# Fitting an antibody to a DUF429 protein, round by round

An arginine sits on a helix of this DUF429 domain-containing protein, right beside a leucine, offering a binder both a charge and a greasy surface. Nearby runs a polar, glycine-rich loop. The binder set against this site was an antibody Fv.

The target sequence: MPLTFIGIDPETGQNGSPTAWVDSETRDIVVQSYTADEETRAECVRTTALGHAKGIPAHETVIRIPLRMVPMLREACDAAERAQL

The starting antibody: VH: QVQLQQSGPGLVKPSQTLSLTCGISGDSISTTGNSWNWLRQSPSRGLEWLGRTYYRSQWNNDYAVSMKSRITINPDTSRNQFSLQLNSVTPEDTAVYYCARKYVDTTGKDTPPEYVWGRGTLVTVSS VL: QSVLTQPPSASGTPGQRVTISCSGSSSNIGRVVVNWYQQVPGKPPKLLIYYNMYRASGVSDRFSGSKSGTSASLAISGLQSEDEADYYCEAYDFSLNGTVFGGGTKLTVL

Computed backbone of the complex, before any changes:
Amino acid sequence: MPLTFIGIDPETGQNGSPTAWVDSETRDIVVQSYTADEETRAECVRTTALGHAKGIPAHETVIRIPLRMVPMLREACDAAERAQL
Amino acid sequence: QVQLQQSGPGLVKPSQTLSLTCGISGDSISTTGNSWNWLRQSPSRGLEWLGRTYYRSQWNNDYAVSMKSRITINPDTSRNQFSLQLNSVTPEDTAVYYCARKYVDTTGKDTPPEYVWGRGTLVTVSS
Amino acid sequence: QSVLTQPPSASGTPGQRVTISCSGSSSNIGRVVVNWYQQVPGKPPKLLIYYNMYRASGVSDRFSGSKSGTSASLAISGLQSEDEADYYCEAYDFSLNGTVFGGGTKLTVL
């Protein structure tokens, strides 16, 4: 599983940082980022799509991607699409 | 509100050590998310980031590669201050030195990455 | 020499649009956000634009930022005399393990 590095948040220092990659085989975007707090998770549950089960399944999680990472996420999306094209 | 108070001598002879101190009021030096930075500015070299210290599980330091062999930044938790030591100075180290706090939210609820600046200290390196 | 390259000066007349470029590399602007600072004489730099394109609090919408590839740009529309200042771009550099600034651009309003 080769991951192509896209970008990392240098602002959080040496002990963990939000990071984005693209899996070059599947073209999935792989993201390391902050675990959502209970307030955020509750709001996700409240605003879920109509007709879908409420709650966050055990095999899924909610993360926060800080605003400073948005350009890197855009780059990850572009890179994933380029591999497809 | 966080305020920074710089102190230290304004004249240093070549080959000596430049030492500056930055006192902190309005927050703790140990608060996660804060980073405690030294920068400098001169007409010839412009604005330069020198390094930082911060607490995340332990004290960490990051130094500019160009300064790494000569620089030390130390936190002092008992006095709520941090210091700069720059060894073996030359006239090229003449600059206005700033201490600055930058807060980076670590919960994903972003805030603008604003520096809170000290007033600056002109340090002249001259014999 | 600055890791991030800016023109040393720029000028315009009131009402015009001026742009200031910031050229970097894949070790900095190519992978991270860019911030812009305004500095008037005798004061420390003030945050103007952060994370490529967002205005700091109290900054006029005449200021805008953008990034493409390894370059960033600051634009000032409707130029006014109080815009006369030094402007710096800033980004993290992974090969230098630290924050780097451009050399600065002195903007003159004619």

All the structures and binding effects described here were computed, and none was measured. Residues are numbered sequentially along each chain, not by an antibody scheme. Antibody residues are marked heavy-chain or light-chain, and the rest belong to the target.

At the start, CDR-H2 held the target's Thr12–Asn15 loop, CDR-H3 stretched from Glu11 to Asp37, Glu39 and Arg68, and the light chain covered Pro10, Leu67, Pro71 and Met72. Each round altered the best design so far, called the template.

## Round 1: heavy-chain Asn61→Asp, Val104→Ala, Gly108→Thr; light-chain Gly30→Tyr

With these four replacements, computed binding went down. Heavy-chain Asn61 had made a backbone hydrogen bond to Gln14 and heavy-chain Val104 had rested on Glu11, while the two glycines touched little or nothing. The variant had no reliable pose, leaving the cause unclear, and the starting design remained the template.

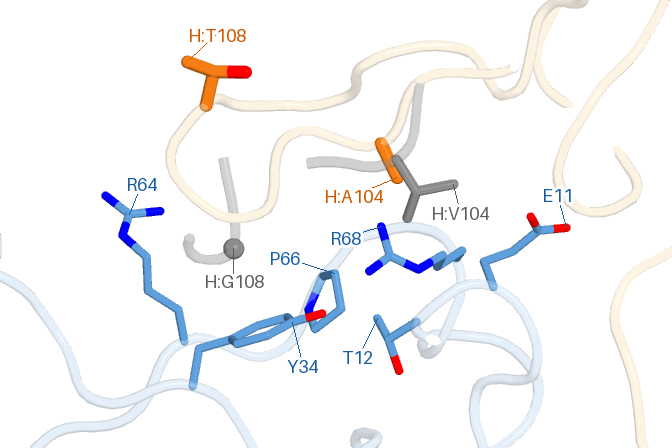
Heavy-chain Gly108→Thr and Val104→Ala near the target's Glu11, Arg64 and Arg68, with old side chains gray, new ones orange and target residues blue. Dashes in these pictures mark polar contacts in a single prediction; the text counts only contacts that most of the models share.

## Round 2: heavy-chain Asp110→Ser; light-chain Tyr54→Gly

This pair was predicted to bind far better and became the template. Heavy-chain Asp110 had packed against Pro66 and Leu67 and formed a salt bridge with Arg68. The smaller serine hydrogen-bonded to the Leu67 backbone instead, and heavy-chain Asp105 took over the bridge. Light-chain Gly54 gave up the tyrosine's contact with Leu67, while light-chain Arg31 gained a bond to the Ile6 backbone. The interface may have settled more comfortably, though neither replacement can be credited alone.

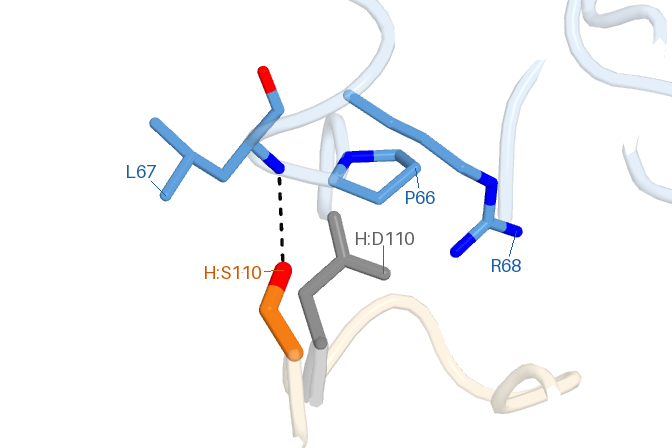
Heavy-chain Asp110→Ser beside the target's Pro66, Leu67 and Arg68.

## Round 3: heavy-chain Arg52→Pro; light-chain Val32→Ile

Predicted binding fell with these two, and the template stood. The longer light-chain isoleucine reached Pro10, which valine had only grazed. But heavy-chain Arg52 had hydrogen-bonded to the Pro10 backbone, and proline has no donor to offer. CDR-H3 also lost contacts with Arg64 and Arg68, so the added packing probably could not cover the losses.

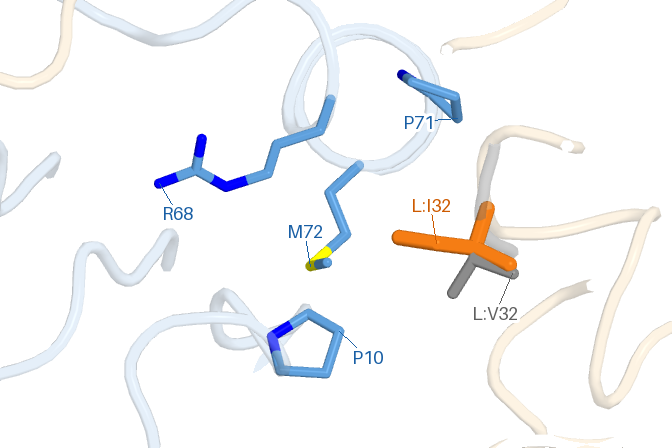
Light-chain Val32→Ile among the target's Pro10, Pro71 and Met72.

## Round 4: heavy-chain Tyr54→Arg, Val104→Leu; light-chain Tyr51→Trp, Tyr92→Val

The variant was expected to bind much worse and was dropped. Heavy-chain Tyr54 had lain on Gly13 and bonded to the Gln14 backbone, while heavy-chain Val104 touched Glu11 and Arg68. Light-chain Tyr51 had covered Leu67 and Arg68, and light-chain Tyr92 covered Pro10. With four packing surfaces reshaped, no dependable pose emerged.

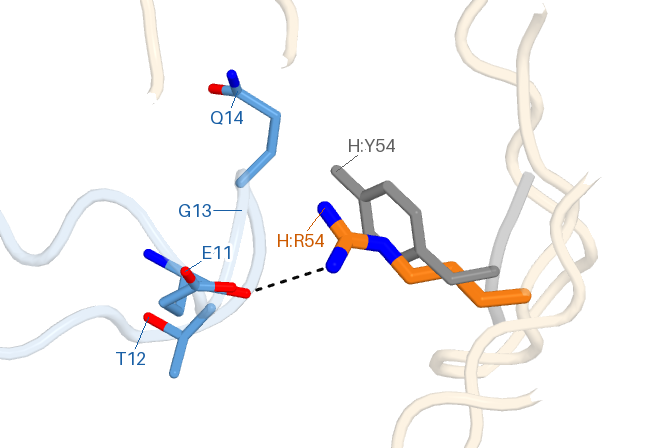
Heavy-chain Tyr54→Arg by the target's Gly13 and Gln14.

## Round 5: heavy-chain Asn60→Glu; light-chain Arg31→Asn, Tyr92→Asn, Phe94→His

Computed binding declined, so none of these was kept. Light-chain Arg31 had reached both the Ile6 backbone and Glu75, and the short, neutral asparagine made neither bond. Light-chain His94 lost phenylalanine's packing on Pro10 and Met72, and heavy-chain Glu60 let go of Gln14, although light-chain Asn92 still touched Pro10. This patch seemed to suit long or nonpolar side chains.

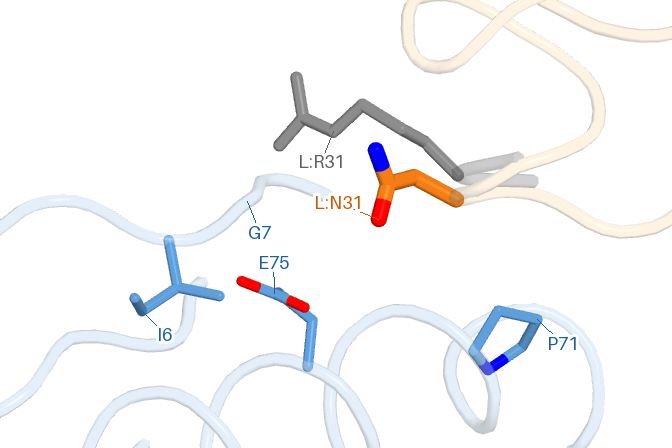
Light-chain Arg31→Asn near the target's Ile6 and Glu75.

## Round 6: heavy-chain Tyr54→Phe, Gly108→Pro

These replacements sent predicted binding sharply down, leaving the template unchanged. Phenylalanine lacks the hydroxyl that probably made heavy-chain Tyr54's bond to Gln14. Heavy-chain Gly108 had bonded to Arg64 through its backbone, which proline would stiffen. Either could have mattered, but there was no trustworthy pose to check.

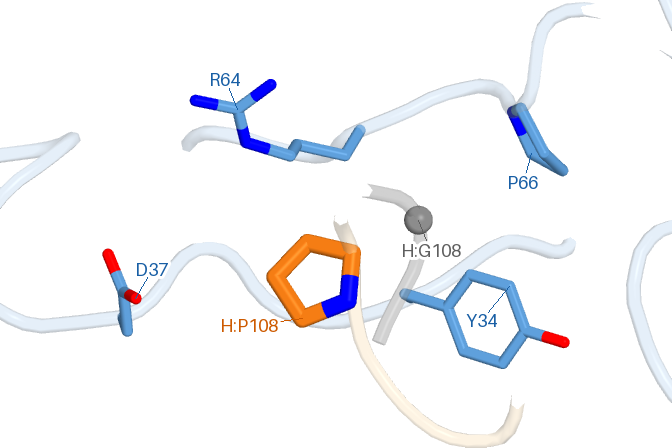
Heavy-chain Gly108→Pro near the target's Tyr34, Arg64 and Pro66.

## Round 7: heavy-chain Gly108→Asn; light-chain Tyr92→Phe

This combination was modelled to bind far worse and was set aside, with its placement unresolved. Light-chain Phe92 retained the ring that had packed on Pro10, losing only a hydroxyl. Suspicion therefore leaned toward heavy-chain position 108, where a side chain might crowd the backbone's approach to Arg64.

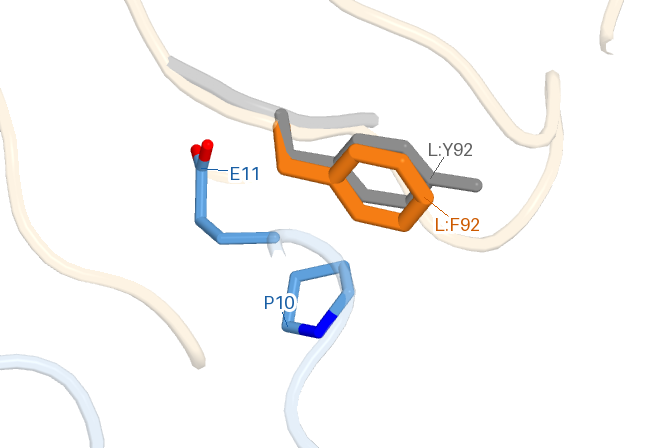
Light-chain Tyr92→Phe beside the target's Pro10 and Glu11.

## Round 8: heavy-chain Arg56→Gly; light-chain Arg31→Gly, Val32→Thr, Tyr92→Lys

Binding was computed to weaken, and the template stayed. Heavy-chain Arg56 had bonded to the backbones of Thr12, Asn15 and Gly16, whereas glycine kept only its own backbone bond to Asn15. Light-chain Gly31 lost Ile6 and Glu75. Light-chain Thr32 and Lys92 both packed on Pro10, and the lysine also met Glu11, but this apparently did not make up for two missing arginines.

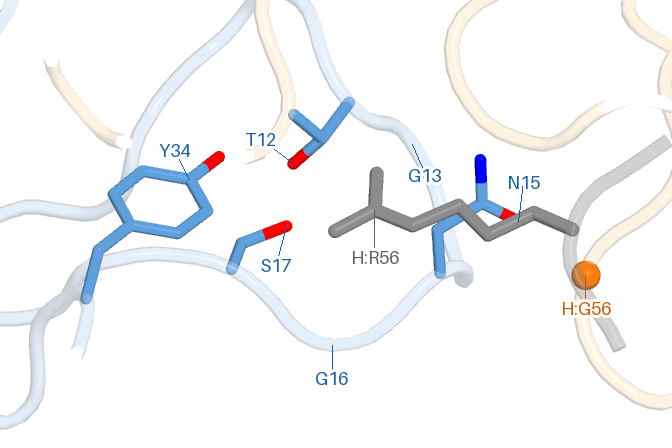
Heavy-chain Arg56→Gly at the target's Thr12, Asn15 and Gly16.

## Round 9: heavy-chain Asp105→Pro; light-chain Arg31→Ser

A large drop in predicted binding ruled this pair out. Heavy-chain Asp105 had held Arg68 by both a salt bridge and a backbone hydrogen bond. Proline made neither, and neighbouring CDR-H3 contacts with Glu11, Arg64 and Arg68 vanished too, suggesting a displaced loop. Light-chain Ser31, too short for Ile6 or Glu75, merely brushed Pro71 and Met72.

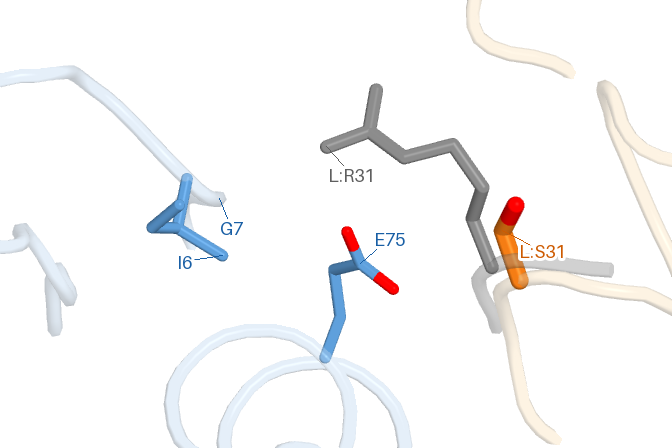
Light-chain Arg31→Ser near the target's Ile6, Gly7 and Glu75.

## Round 10: light-chain Val33→Asp, Tyr92→Val

The design was predicted to bind worse and went no further. Light-chain Val33 had packed on Arg68 and Pro71. An aspartate might seem a natural partner for the arginine, yet it formed no salt bridge and scarcely made contact, so this spot probably rewarded shape over charge. Light-chain Val92 still met Pro10, but heavy-chain contacts with Pro10, Glu11 and Gln14 slipped.

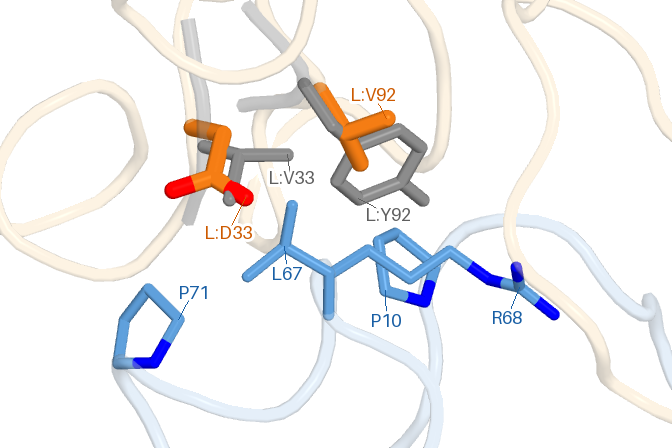
Light-chain Val33→Asp and Tyr92→Val with the target's Pro10, Arg68 and Pro71.

## Round 11: heavy-chain Arg56→His, Thr107→Leu; light-chain Tyr92→Leu, Phe94→Leu

Computed binding fell steeply, and the template was retained. Histidine has less reach than the heavy-chain arginine that spanned the Thr12–Gly16 loop, and the light-chain leucines replaced rings on Pro10 and Met72. Heavy-chain Thr107 had been peripheral. No credible pose was available to separate these effects.

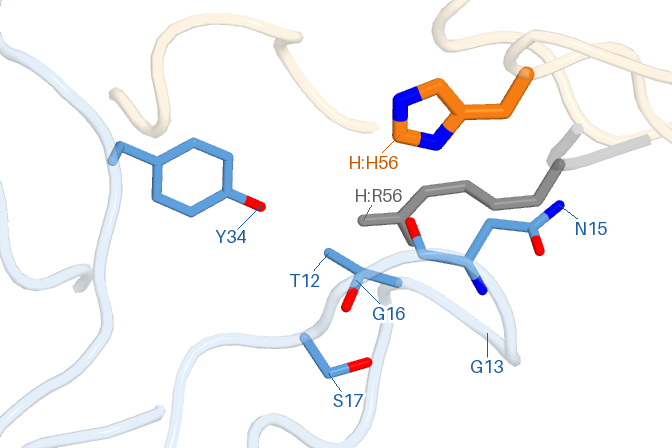
Heavy-chain Arg56→His by the target's Thr12, Asn15 and Gly16.

## Round 12: heavy-chain Arg56→Asn, Gly108→Ala

Here the prediction was much worse binding, and both were discarded. Asparagine can donate hydrogen bonds but may be too short for the loop that heavy-chain Arg56 had held. Alanine added just a methyl near Arg64, yet, like every earlier variant at heavy-chain position 108, this one lacked a reliable pose.

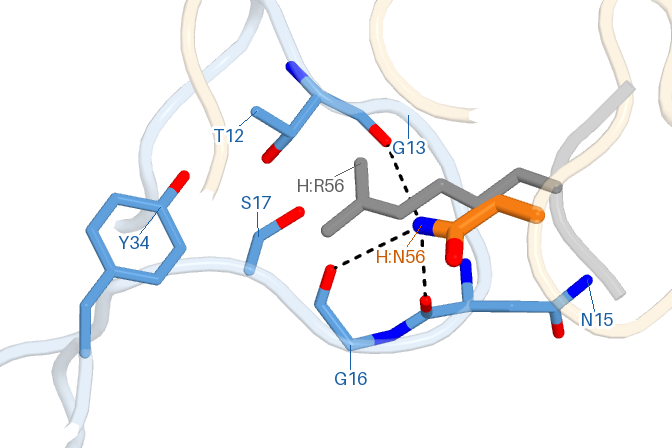
Heavy-chain Arg56→Asn alongside the target's Thr12, Asn15 and Ser17.

## Round 13: heavy-chain Arg56→Lys; light-chain Asn52→Asp

Computed binding went up, making this the new template. Heavy-chain Lys56 kept the backbone bonds to Thr12 and Gly16, traded the Asn15 backbone for that of Gln14, and added a bond to Ser17. A compact positive tip on a long arm plausibly suited this cluster of oxygens. Light-chain Asp52 had no stable contact where asparagine had grazed Pro71, so lysine was the likelier, though unproven, contributor.

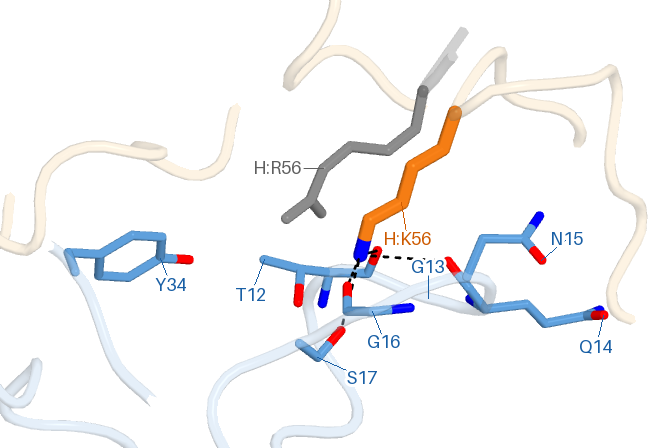
Heavy-chain Arg56→Lys among the target's Thr12, Gln14, Gly16 and Ser17.

## Round 14: heavy-chain Lys109→Arg, Tyr115→Val; light-chain Gly30→Val, Gly54→Tyr

The four together were predicted to bind better, and all entered the template. Heavy-chain Arg109 preserved lysine's salt bridges to Asp37 and Glu39, despite lying close to the positive Arg64. Light-chain Tyr54 restored the Leu67 packing removed in round 2, hinting that the serine had driven that earlier gain. Light-chain Val30 skimmed Pro71 and Glu75, and heavy-chain Val115 stayed off the target.

Elsewhere, light-chain Val32 packed on Pro10, and light-chain Arg31 swapped its Glu75 bridge for a backbone bond with Met72. Heavy-chain Asp105 lost its bridge to Arg68. Better packing may have outweighed the two lost charge pairs.

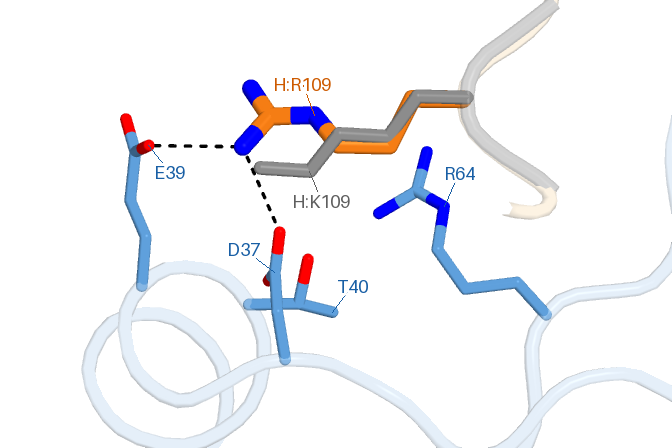
Heavy-chain Lys109→Arg with the target's Asp37, Glu39 and Arg64.

## Round 15: heavy-chain Lys102→Tyr, Arg109→Trp, Ser110→Arg; light-chain Tyr54→Phe

Predicted binding plunged, and the template held. The heavy-chain aromatics removed the charges that had paired with Glu11, Asp37 and Glu39, while heavy-chain Arg110 put a bulky cation near Arg68. Light-chain Phe54 was a milder change at Leu67. Poor charge matching was a reasonable guess, though the pose was too uncertain to confirm it.

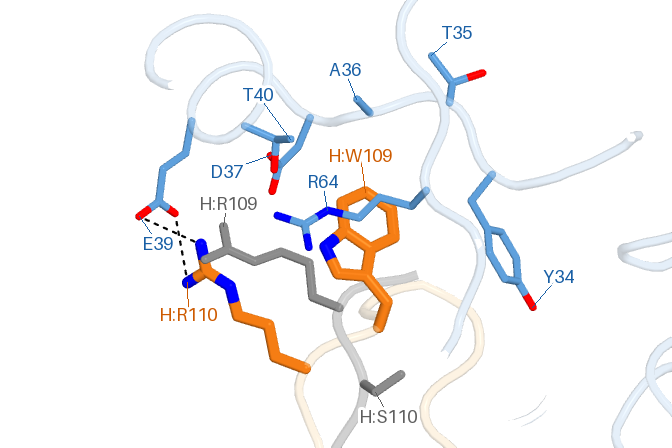
Heavy-chain Arg109→Trp and Ser110→Arg near the target's Asp37, Glu39 and Arg64.

## Round 16: heavy-chain Thr106→Asp, Arg109→Lys; light-chain Val32→Thr, Val33→Thr

This set was computed to bind worse and was not adopted. Heavy-chain Asp106 gained contact with Thr12 and a bond to Tyr34, heavy-chain Lys109 kept both salt bridges, and light-chain Thr33 packed as valine had. However, light-chain Thr32 lost Pro10, and heavy-chain Lys56 lost its bond to Gln14. These mixed changes did not clearly explain the decline.

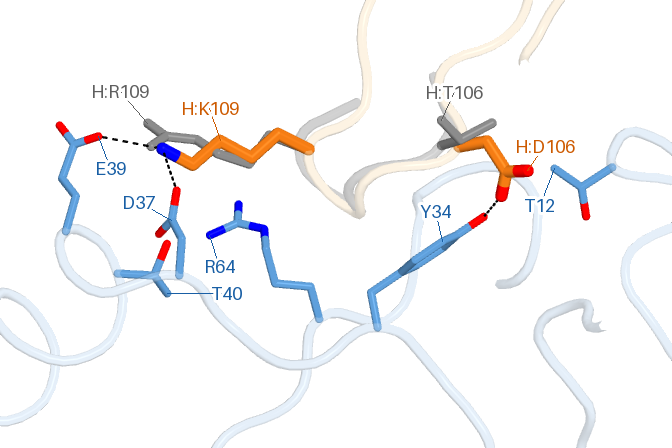
Heavy-chain Arg109→Lys and Thr106→Asp with the target's Thr12, Tyr34, Asp37 and Glu39.

## Round 17: light-chain Arg31→Tyr, Tyr51→Asn

Modelled binding was far worse, so the template was kept. Light-chain Arg31 had bonded to the backbones of Ile6 and Met72, and a rigid ring might not follow the same path. Asparagine at light-chain position 51 offered much less surface for Leu67 and Arg68. The new contacts could not be reliably determined.

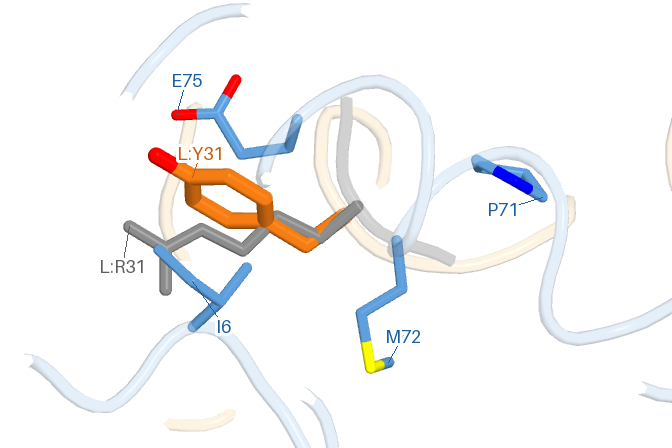
Light-chain Arg31→Tyr near the target's Ile6, Met72 and Glu75.

## Round 18: heavy-chain Ser110→Thr; light-chain Tyr51→Lys

Computed binding dropped heavily with this pair, which was rejected and had no convincing pose. Threonine retained the hydroxyl of heavy-chain Ser110, the partner of the Leu67 backbone, but added a methyl that might crowd it. Light-chain Lys51 replaced the ring against Arg68 with a potentially repulsive charge.

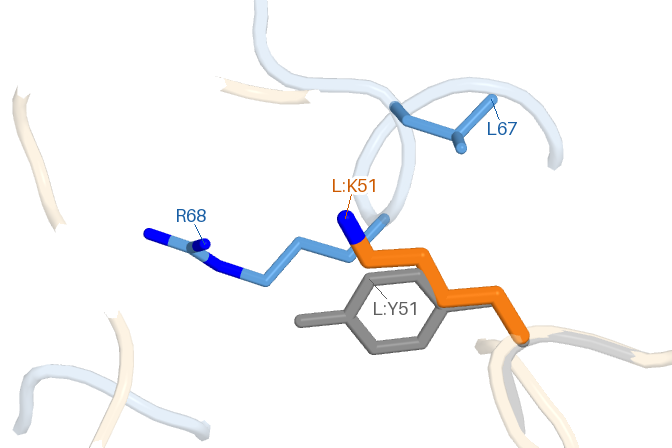
Light-chain Tyr51→Lys beside the target's Leu67 and Arg68.

## What the target wants

The best design was the template from round 14, predicted to bind far better than the start and with a confidently modelled interface. It carried heavy-chain Arg56→Lys, Lys109→Arg, Asp110→Ser and Tyr115→Val, plus light-chain Gly30→Val and Asn52→Asp.

Its sequence: VH: QVQLQQSGPGLVKPSQTLSLTCGISGDSISTTGNSWNWLRQSPSRGLEWLGRTYYKSQWNNDYAVSMKSRITINPDTSRNQFSLQLNSVTPEDTAVYYCARKYVDTTGRSTPPEVVWGRGTLVTVSS VL: QSVLTQPPSASGTPGQRVTISCSGSSSNIVRVVVNWYQQVPGKPPKLLIYYDMYRASGVSDRFSGSKSGTSASLAISGLQSEDEADYYCEAYDFSLNGTVFGGGTKLTVL

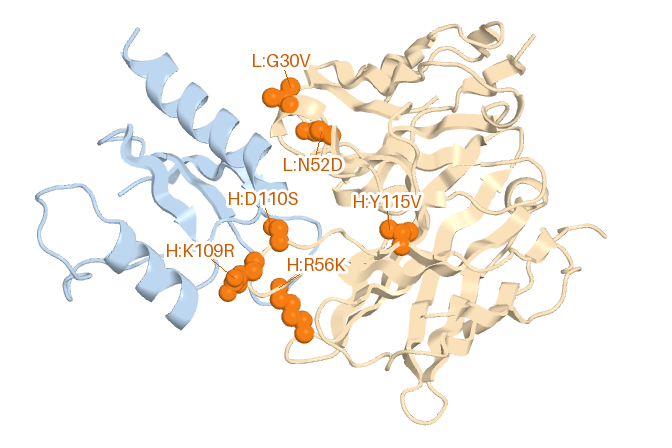
The final complex, with the target pale blue, the antibody pale orange and side chains that differ from the start shown as orange spheres.

Replacements always came in groups, so each preference is an inference. Along the target's Pro10–Ser17 loop, the predictions favor hydrogen-bond donors with reach: heavy-chain Arg52, Tyr54 and especially Lys56. They favor positive charges at heavy-chain 102 for Glu11 and at heavy-chain 109 for Asp37 and Glu39. From Arg64 to Arg68, they favor close backbone bonding through heavy-chain Asp105, Gly108 and a small Ser110.

On the light chain, the predictions favor Arg31 reaching to Ile6, valines at 32 and 33 against Pro10 and Pro71, tyrosines at 51 and 54 over Leu67, and aromatics at 92 and 94 for Pro10, Ile8 and Met72. They argue against prolines in the contacting heavy-chain loops, any side chain at heavy-chain 108, shorter residues at heavy-chain 56 or light-chain 31, and charges at light-chain 33 or 51, where Arg68 seemed best met by packing.